Interviewer: The target is a bacterial amidase: MQTIAYNRDAAVAYAKKWAFHRNPRYYNFDKVGGDCTNFVSQCIYAGCHVMNYTKDTGWYYSSPSNRAAGWSGVPYLYQFLISNRGIGPYASEVPQSMAEPGDIIQLGRYNGVWYHSLLITEKTDLDLLIATHTQDASGRPLSDYIRDQTRFLHIEGARQ

The starting design is an 88-residue minibinder: QSLEEYKEMIRSMPLPEFIDFLVELDDEYDFEKIKPLLKDYLKRELGEELFEKYEKKVKEEGAKNFSEMINVYYDFVEEEEARRKRNQ

Predicted complex (target, then binder):
């Protein structure tokens, strides 16, 4: 098992290309709960091109009915990225100051519900600019979001 | 490449490759440019009778772009498979 670099530029380019569209290679979840995590997973995949096909607990998309919870679900993407010691991308939770373009932001409530995934497209001195789906955004500042909690997932790389 | 060269190449493509091909061809997000190719491909995959049912579903759901029409296709195929199993 070999570690490879996460291509942040490729992830950001994907995010900018698809922020206001839907890649037809993937199911569009807008009408069935939201597309934000599915979109963010696509961005990460553009940066590493490696899925983890472990049934149920992996991170993969083969078809609308054959995908991991971690591919399309906010808390499950977090759990996969933080705990992954195998194939595919992996991450550390970091302070906002250490987050970089291509990294992931998730928004949560104080009751423990995490409900939104965002991809960082640009880091400025005072803010992070993001892309996401549902509602679609590209270049939107993190500071525009109303949220109780925020966490930052720094993608360290991927294993293949 | 001419239209005829595209048609021959498309005939041999699995659906994932065809979608990737159309995504590259639709570089300005002009669905009207690629819609005939998409409809021709899905008609060959489904056959005439099922394609007419699929098109009705597309209209009923108001699918207006590439992604939405492919979503309807995935839903349609899954529904038809389930119906066929119930009738066995």
């Amino acid at each position: 098992m070999q570690t490879i670099a996460y291509n942040r530029d490729a992830a950001v380019a994907y995010a900018k290309k698809w922020a206001f569209h839907r890649n037809p290679r993937y199911y569009n979840f807008d009408k069935v709960g939201g597309d934000c995590t599915n979109f963010v997973s696509q961005c990460i995949y553009a940066g590493c091109h490696v899925m983890n096909y472990t049934k149920d607990t992996g991170w993969y998309y083969s078809s609308p009915s054959n995908r991991a919870a971690g591919w399309s679900g906010v808390p499950y993407l977090y759990q996969f990225l933080i705990s992954n010691r195998g194939i595919g991308p992996y991450a550390s939770e970091v302070p906002q100051s250490m987050a970089e373009p291509g990294d992931i932001i998730q928004l949560g409530r104080y009751n423990g519900v995490w409900y939104h995934s965002l991809l960082i497209t640009e880091k400025t001195d005072l803010d992070l600019l993001i892309a996401t789906h549902t509602q679609d955004a590209s270049g939107r500042p993190l500071s525009d979001y109303i949220r109780d909690q925020t966490r930052f997932l720094h993608i360290e790389g991927a294993r293949q | 490449q001419s239209l005829e060269e595209y048609k021959e190449m498309i005939r041999s493509m699995p659906l994932p490759e065809f979608i990737d091909f159309l995504v590259e061809l639709d570089d300005e997000y002009d669905f009207e440019k690629i819609k005939p190719l998409l409809k021709d491909y899905l008609k060959r995959e489904l056959g005439e009778e099922l394609f007419e049912k699929y098109e009705k579903k597309v209209k009923e759901e108001g699918a207006k772009n590439f992604s939405e029409m492919i979503n309807v296709y995935y839903d349609f195929v899954e529904e038809e498979e389930a119906r066929r199993k119930r009738n066995q």

Where do they meet?

Designer: Binder helices 2 and 5 lie against a target loop carrying R22 and P24 through N28. The target's helical K17 and W18 and its S63 to S65 loop complete the site. All structures and binding effects here are computed, not measured. Each variant is compared with the template, the best design so far.

Interviewer: Could I19W/N71M give the binder a tighter hold?

Designer: No, a far looser hold is predicted. In the template, I19 on helix 2 rests against target P24 and R25, while N71 on helix 5 hydrogen-bonds to the target's N28 backbone. Larger side chains may not fit, but the variant cannot be placed reliably.

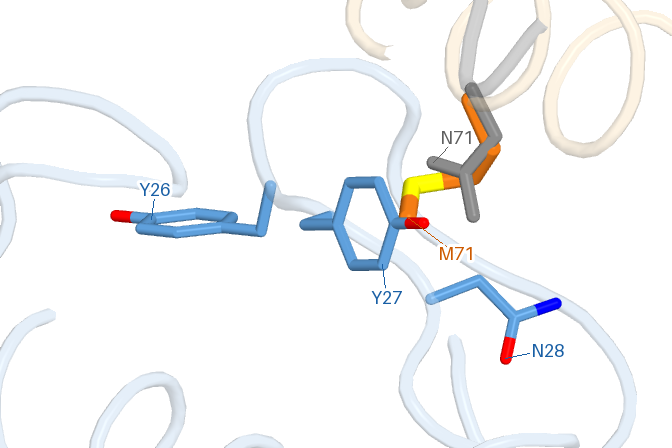
N71M overlaid on the template's pose near target Y26, Y27 and N28, with the old side chain gray, the new orange and target residues blue. Each close-up shows one of several predicted models, with close polar atoms joined by dashes; the discussion ignores those that don't recur across predictions.

Interviewer: Could I19E/S67Y weaken the interaction?

Designer: Yes, it is expected to weaken greatly, and no dependable pose emerges. Glutamate puts a charge where isoleucine meets target P24, and tyrosine adds bulk on helix 5 beside target R22. Either could be responsible.

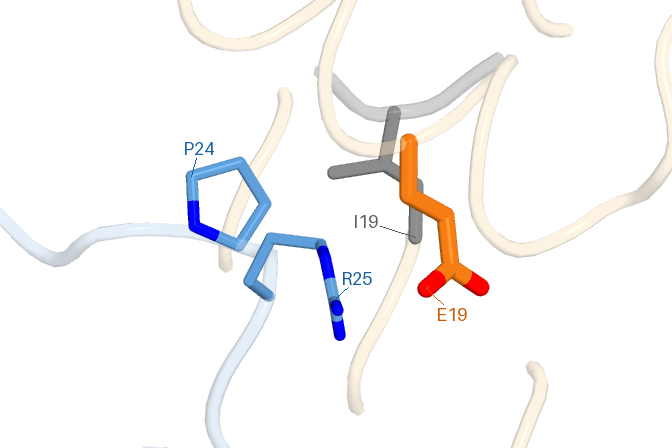
I19E overlaid on the template's pose, with target P24 and R25.

Interviewer: I'm curious whether V23Y/S67Y leaves the target bound more firmly.

Designer: No, far less firmly in the prediction. V23 on helix 2 nestles against target W18 and P24. Two large rings replacing small side chains may crowd the interface, though the variant's placement is uncertain.

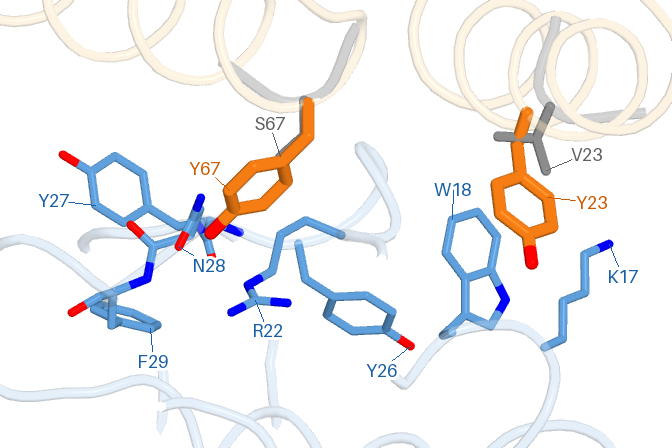
V23Y/S67Y overlaid on the template's pose, with target residues including W18, R22 and N28.

Interviewer: What's the verdict on I70Y/E78V?

Designer: Unfavorable: much weaker predicted binding, with no trustworthy pose. On the template's helix 5, I70 contacts target P24 and E78 grazes target S65. Tyrosine may be too bulky beside the proline, but neither substitution is isolated.

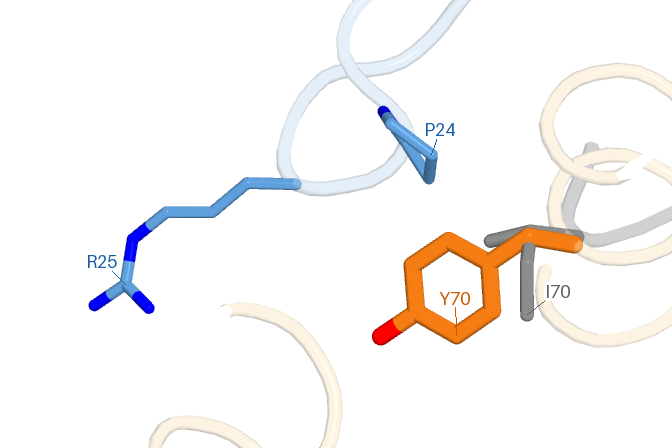
I70Y with target P24 and R25.

Interviewer: Does N71R do anything to binding at all?

Designer: Not really; it is computed to be about neutral, so the template stays. Arginine still lies against target Y27 and N28, but loses the backbone hydrogen bond and approaches the target's positively charged K31. The contacts don't explain why this is tolerated.

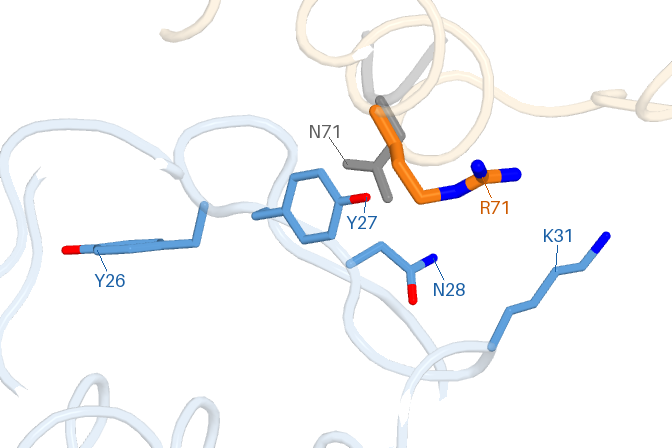
N71R with target Y26, Y27, N28 and K31.

Interviewer: Good or bad for binding: F66L?

Designer: Good, by a large predicted margin, and it becomes the template. Both side chains reach target P24 from helix 5, but the smaller leucine may let the binder settle better. Binder S67 gains contact with that proline and a hydrogen bond to the target's R22 backbone, and binder D27 forms a salt bridge with target K17. Meanwhile, binder Y29 lets go of target K17 and H21, and binder N71 loses its packing against target N28.

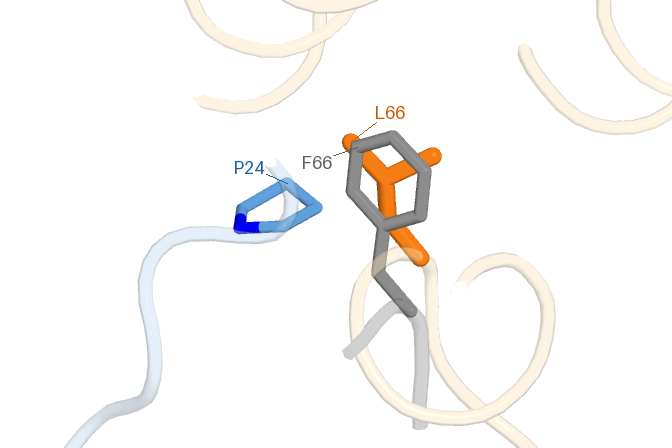
F66L with target P24.

Interviewer: Could F76V/E81K tighten the hold?

Designer: Yes, the modelled hold is tighter, and both carry forward. Neither original helix 5 residue contacts the target steadily, nor does V76, and K81 only skims target S63 and S65. Binder E78 gains contact with target P64, while the D27 salt bridge and S67's contact with target P24 disappear. These shifts don't clearly explain the gain.

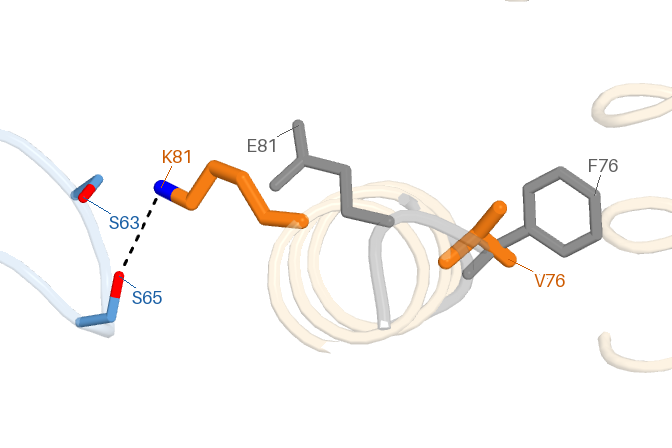
F76V/E81K with target S63 and S65.

Interviewer: Could D20P/I70P weaken the interaction?

Designer: Yes, a severe weakening is predicted. On helix 2, D20's salt bridge to target R25 vanishes. P70 still touches target P24, but binder P16 leaves target R25 and binder S67 trades its hydrogen bond to target R22 for one to N28. Proline lacks the backbone hydrogen that helices rely on, so both helices may distort.

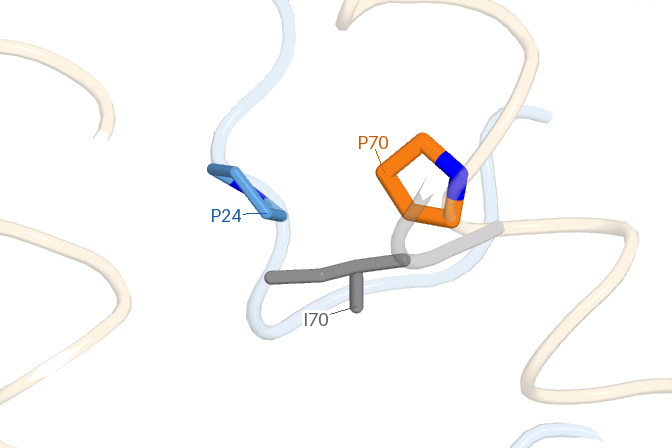
I70P with target P24.

Interviewer: I'd appreciate your insight on whether L66F/D75I binds more firmly than the template.

Designer: No, it is expected to bind far less firmly. On helix 5, I75 still touches target Y27 but cannot make aspartate's hydrogen bond to it, and binder P16 loses target R25. Restoring phenylalanine beside target P24 undoes an earlier gain, so D75I's own share is unknown.

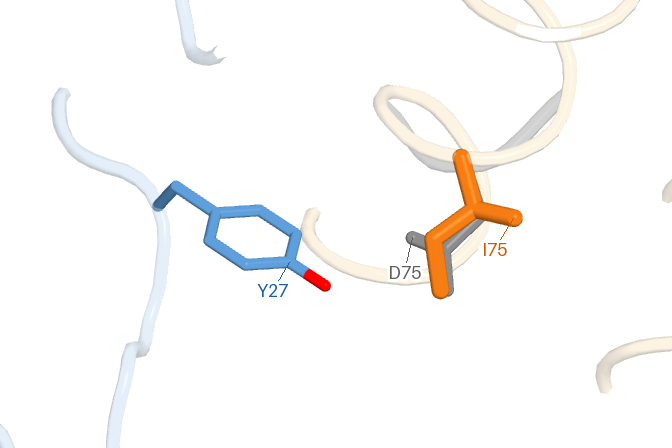
D75I with target Y27.

Interviewer: What's the binding verdict on N71Q?

Designer: Unfavorable: weaker computed binding. Glutamine keeps asparagine's contacts with target Y27 and N28 and even adds a hydrogen bond to the target's Y26 backbone. The contacts alone don't account for the loss.

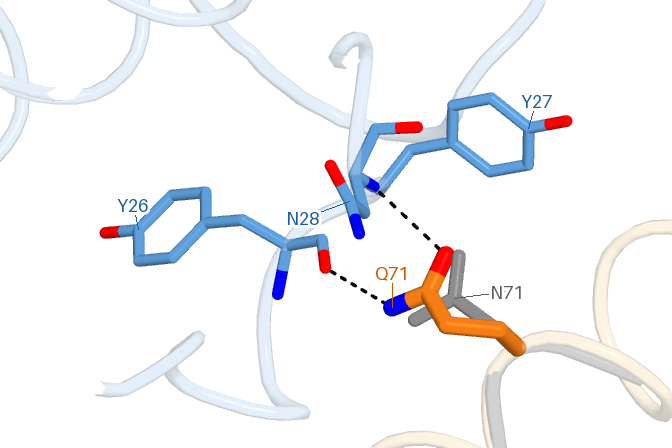
N71Q with target Y26, Y27 and N28.

Interviewer: Does N71M alone do anything?

Designer: Yes, it sharply weakens predicted binding. Methionine lies against target Y27 and N28 without the backbone hydrogen bond. Binder S67 also loses its packing against target R22, although D27's salt bridge returns. Arginine loses the same hydrogen bond harmlessly on the starting design, so polarity may matter here more than that one bond.

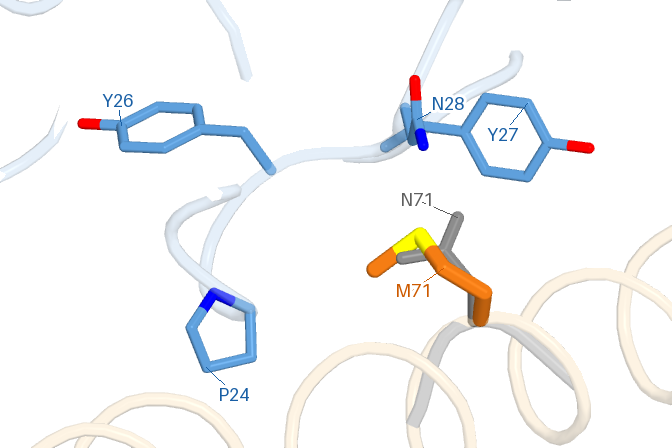
N71M with target P24, Y26, Y27 and N28.

Interviewer: Good or bad for binding: N71E/E78Q?

Designer: Bad, with a large predicted loss and no reliable placement. Glutamate cannot donate N71's hydrogen bond to the target backbone. Glutamine removes the charge from E78, which in this template touches target P64 and hydrogen-bonds to target S65. Either might matter.

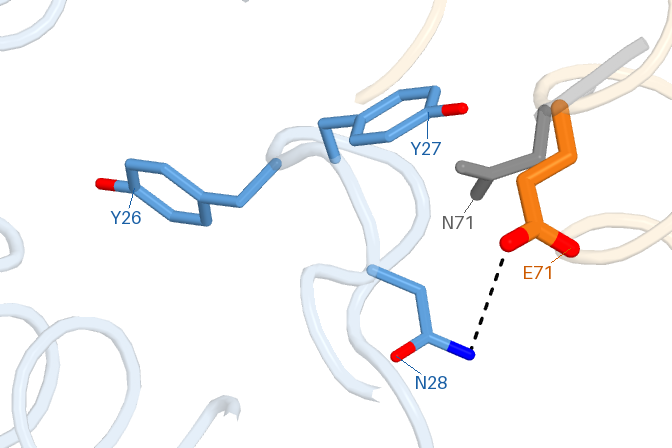
N71E with target Y26, Y27 and N28.

Interviewer: Could D27E/I70M give a tighter hold?

Designer: Yes, a tighter hold is predicted, making this the template. On helix 2, D27 only brushes target K17, whereas the longer glutamate forms a salt bridge. Methionine keeps the contact with target P24, and its flexibility may suit the ring. The credit belongs to the pair.

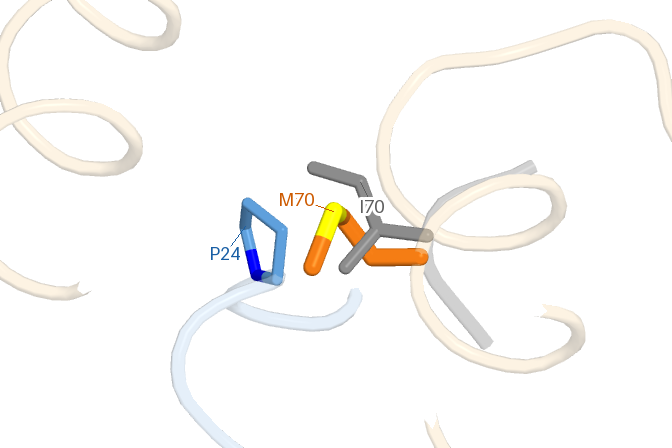
I70M with target P24.

Interviewer: Could K81L weaken the interaction?

Designer: Unlikely; modelled binding stays similar, and the template keeps lysine. Leucine gives up the glancing contact with target S63 and S65, which suggests that contact contributes little.

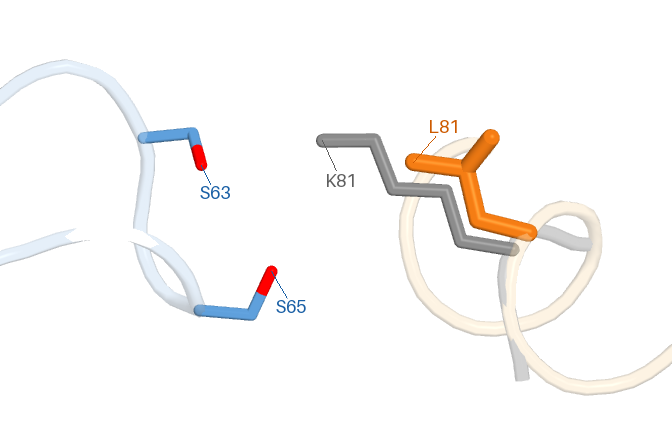
K81L with target S63 and S65.

Interviewer: I wonder whether Y74R/K81R leaves the target bound more firmly.

Designer: No, less firmly, by prediction. Y74 on helix 5 hydrogen-bonds to the target backbone at P24 and R25 and lies against target Y27 and P64. Arginine keeps those partners and adds target Y26. R81 remains peripheral, and binder E78 loses packing against target S65. An aromatic side chain may suit the neighboring target rings better, though Y74R isn't isolated.

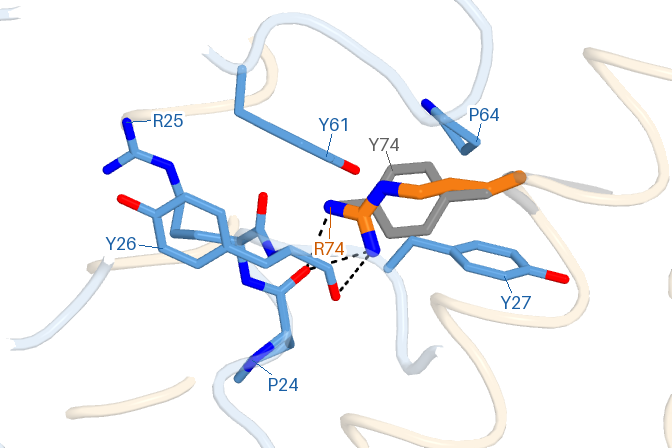
Y74R with target P24, R25, Y26, Y27, Y61 and P64.

Interviewer: Which design ranks highest overall?

Designer: The one carrying D27E/F66L/I70M/F76V/E81K, predicted to bind far better than the start, with a confidently modelled interface: QSLEEYKEMIRSMPLPEFIDFLVELDEEYDFEKIKPLLKDYLKRELGEELFEKYEKKVKEEGAKNLSEMMNVYYDVVEEEKARRKRNQ

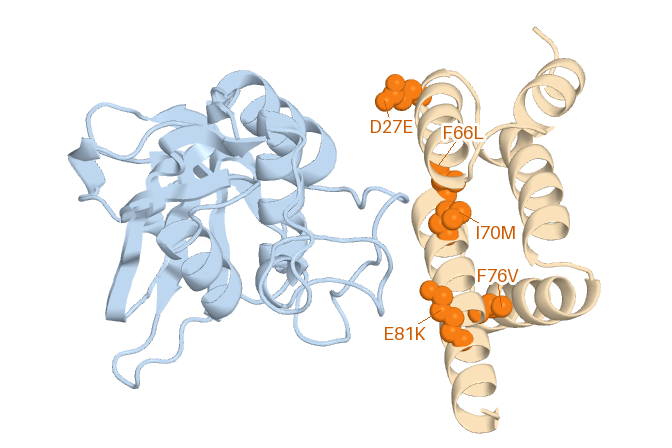
The final complex, with the target pale blue, the binder pale orange and side chains that differ from the start as orange spheres.

Interviewer: What does this target want from a binder?

Designer: The predictions favor nonaromatic, hydrophobic side chains around target P24: binder I19, V23, L66 and M70, with the clearest evidence for leucine at 66. Beside that cluster, acidic D20 and E27 pair with target R25 and K17. Binder S67, N71 and Y74 hydrogen-bond to the target loop's backbone, while D75 and E78 bond to target Y27 and S65.

They disfavor glutamine and especially methionine at binder position 71, where arginine is tolerated on the starting design; position 81 accepts lysine or leucine. Paired substitutions also argue, less directly, against added aromatic bulk around target P24, charge at binder position 19, prolines within the contacting helices, and giving up the ring at 74. Extra hydrogen bonds alone do not ensure stronger predicted binding.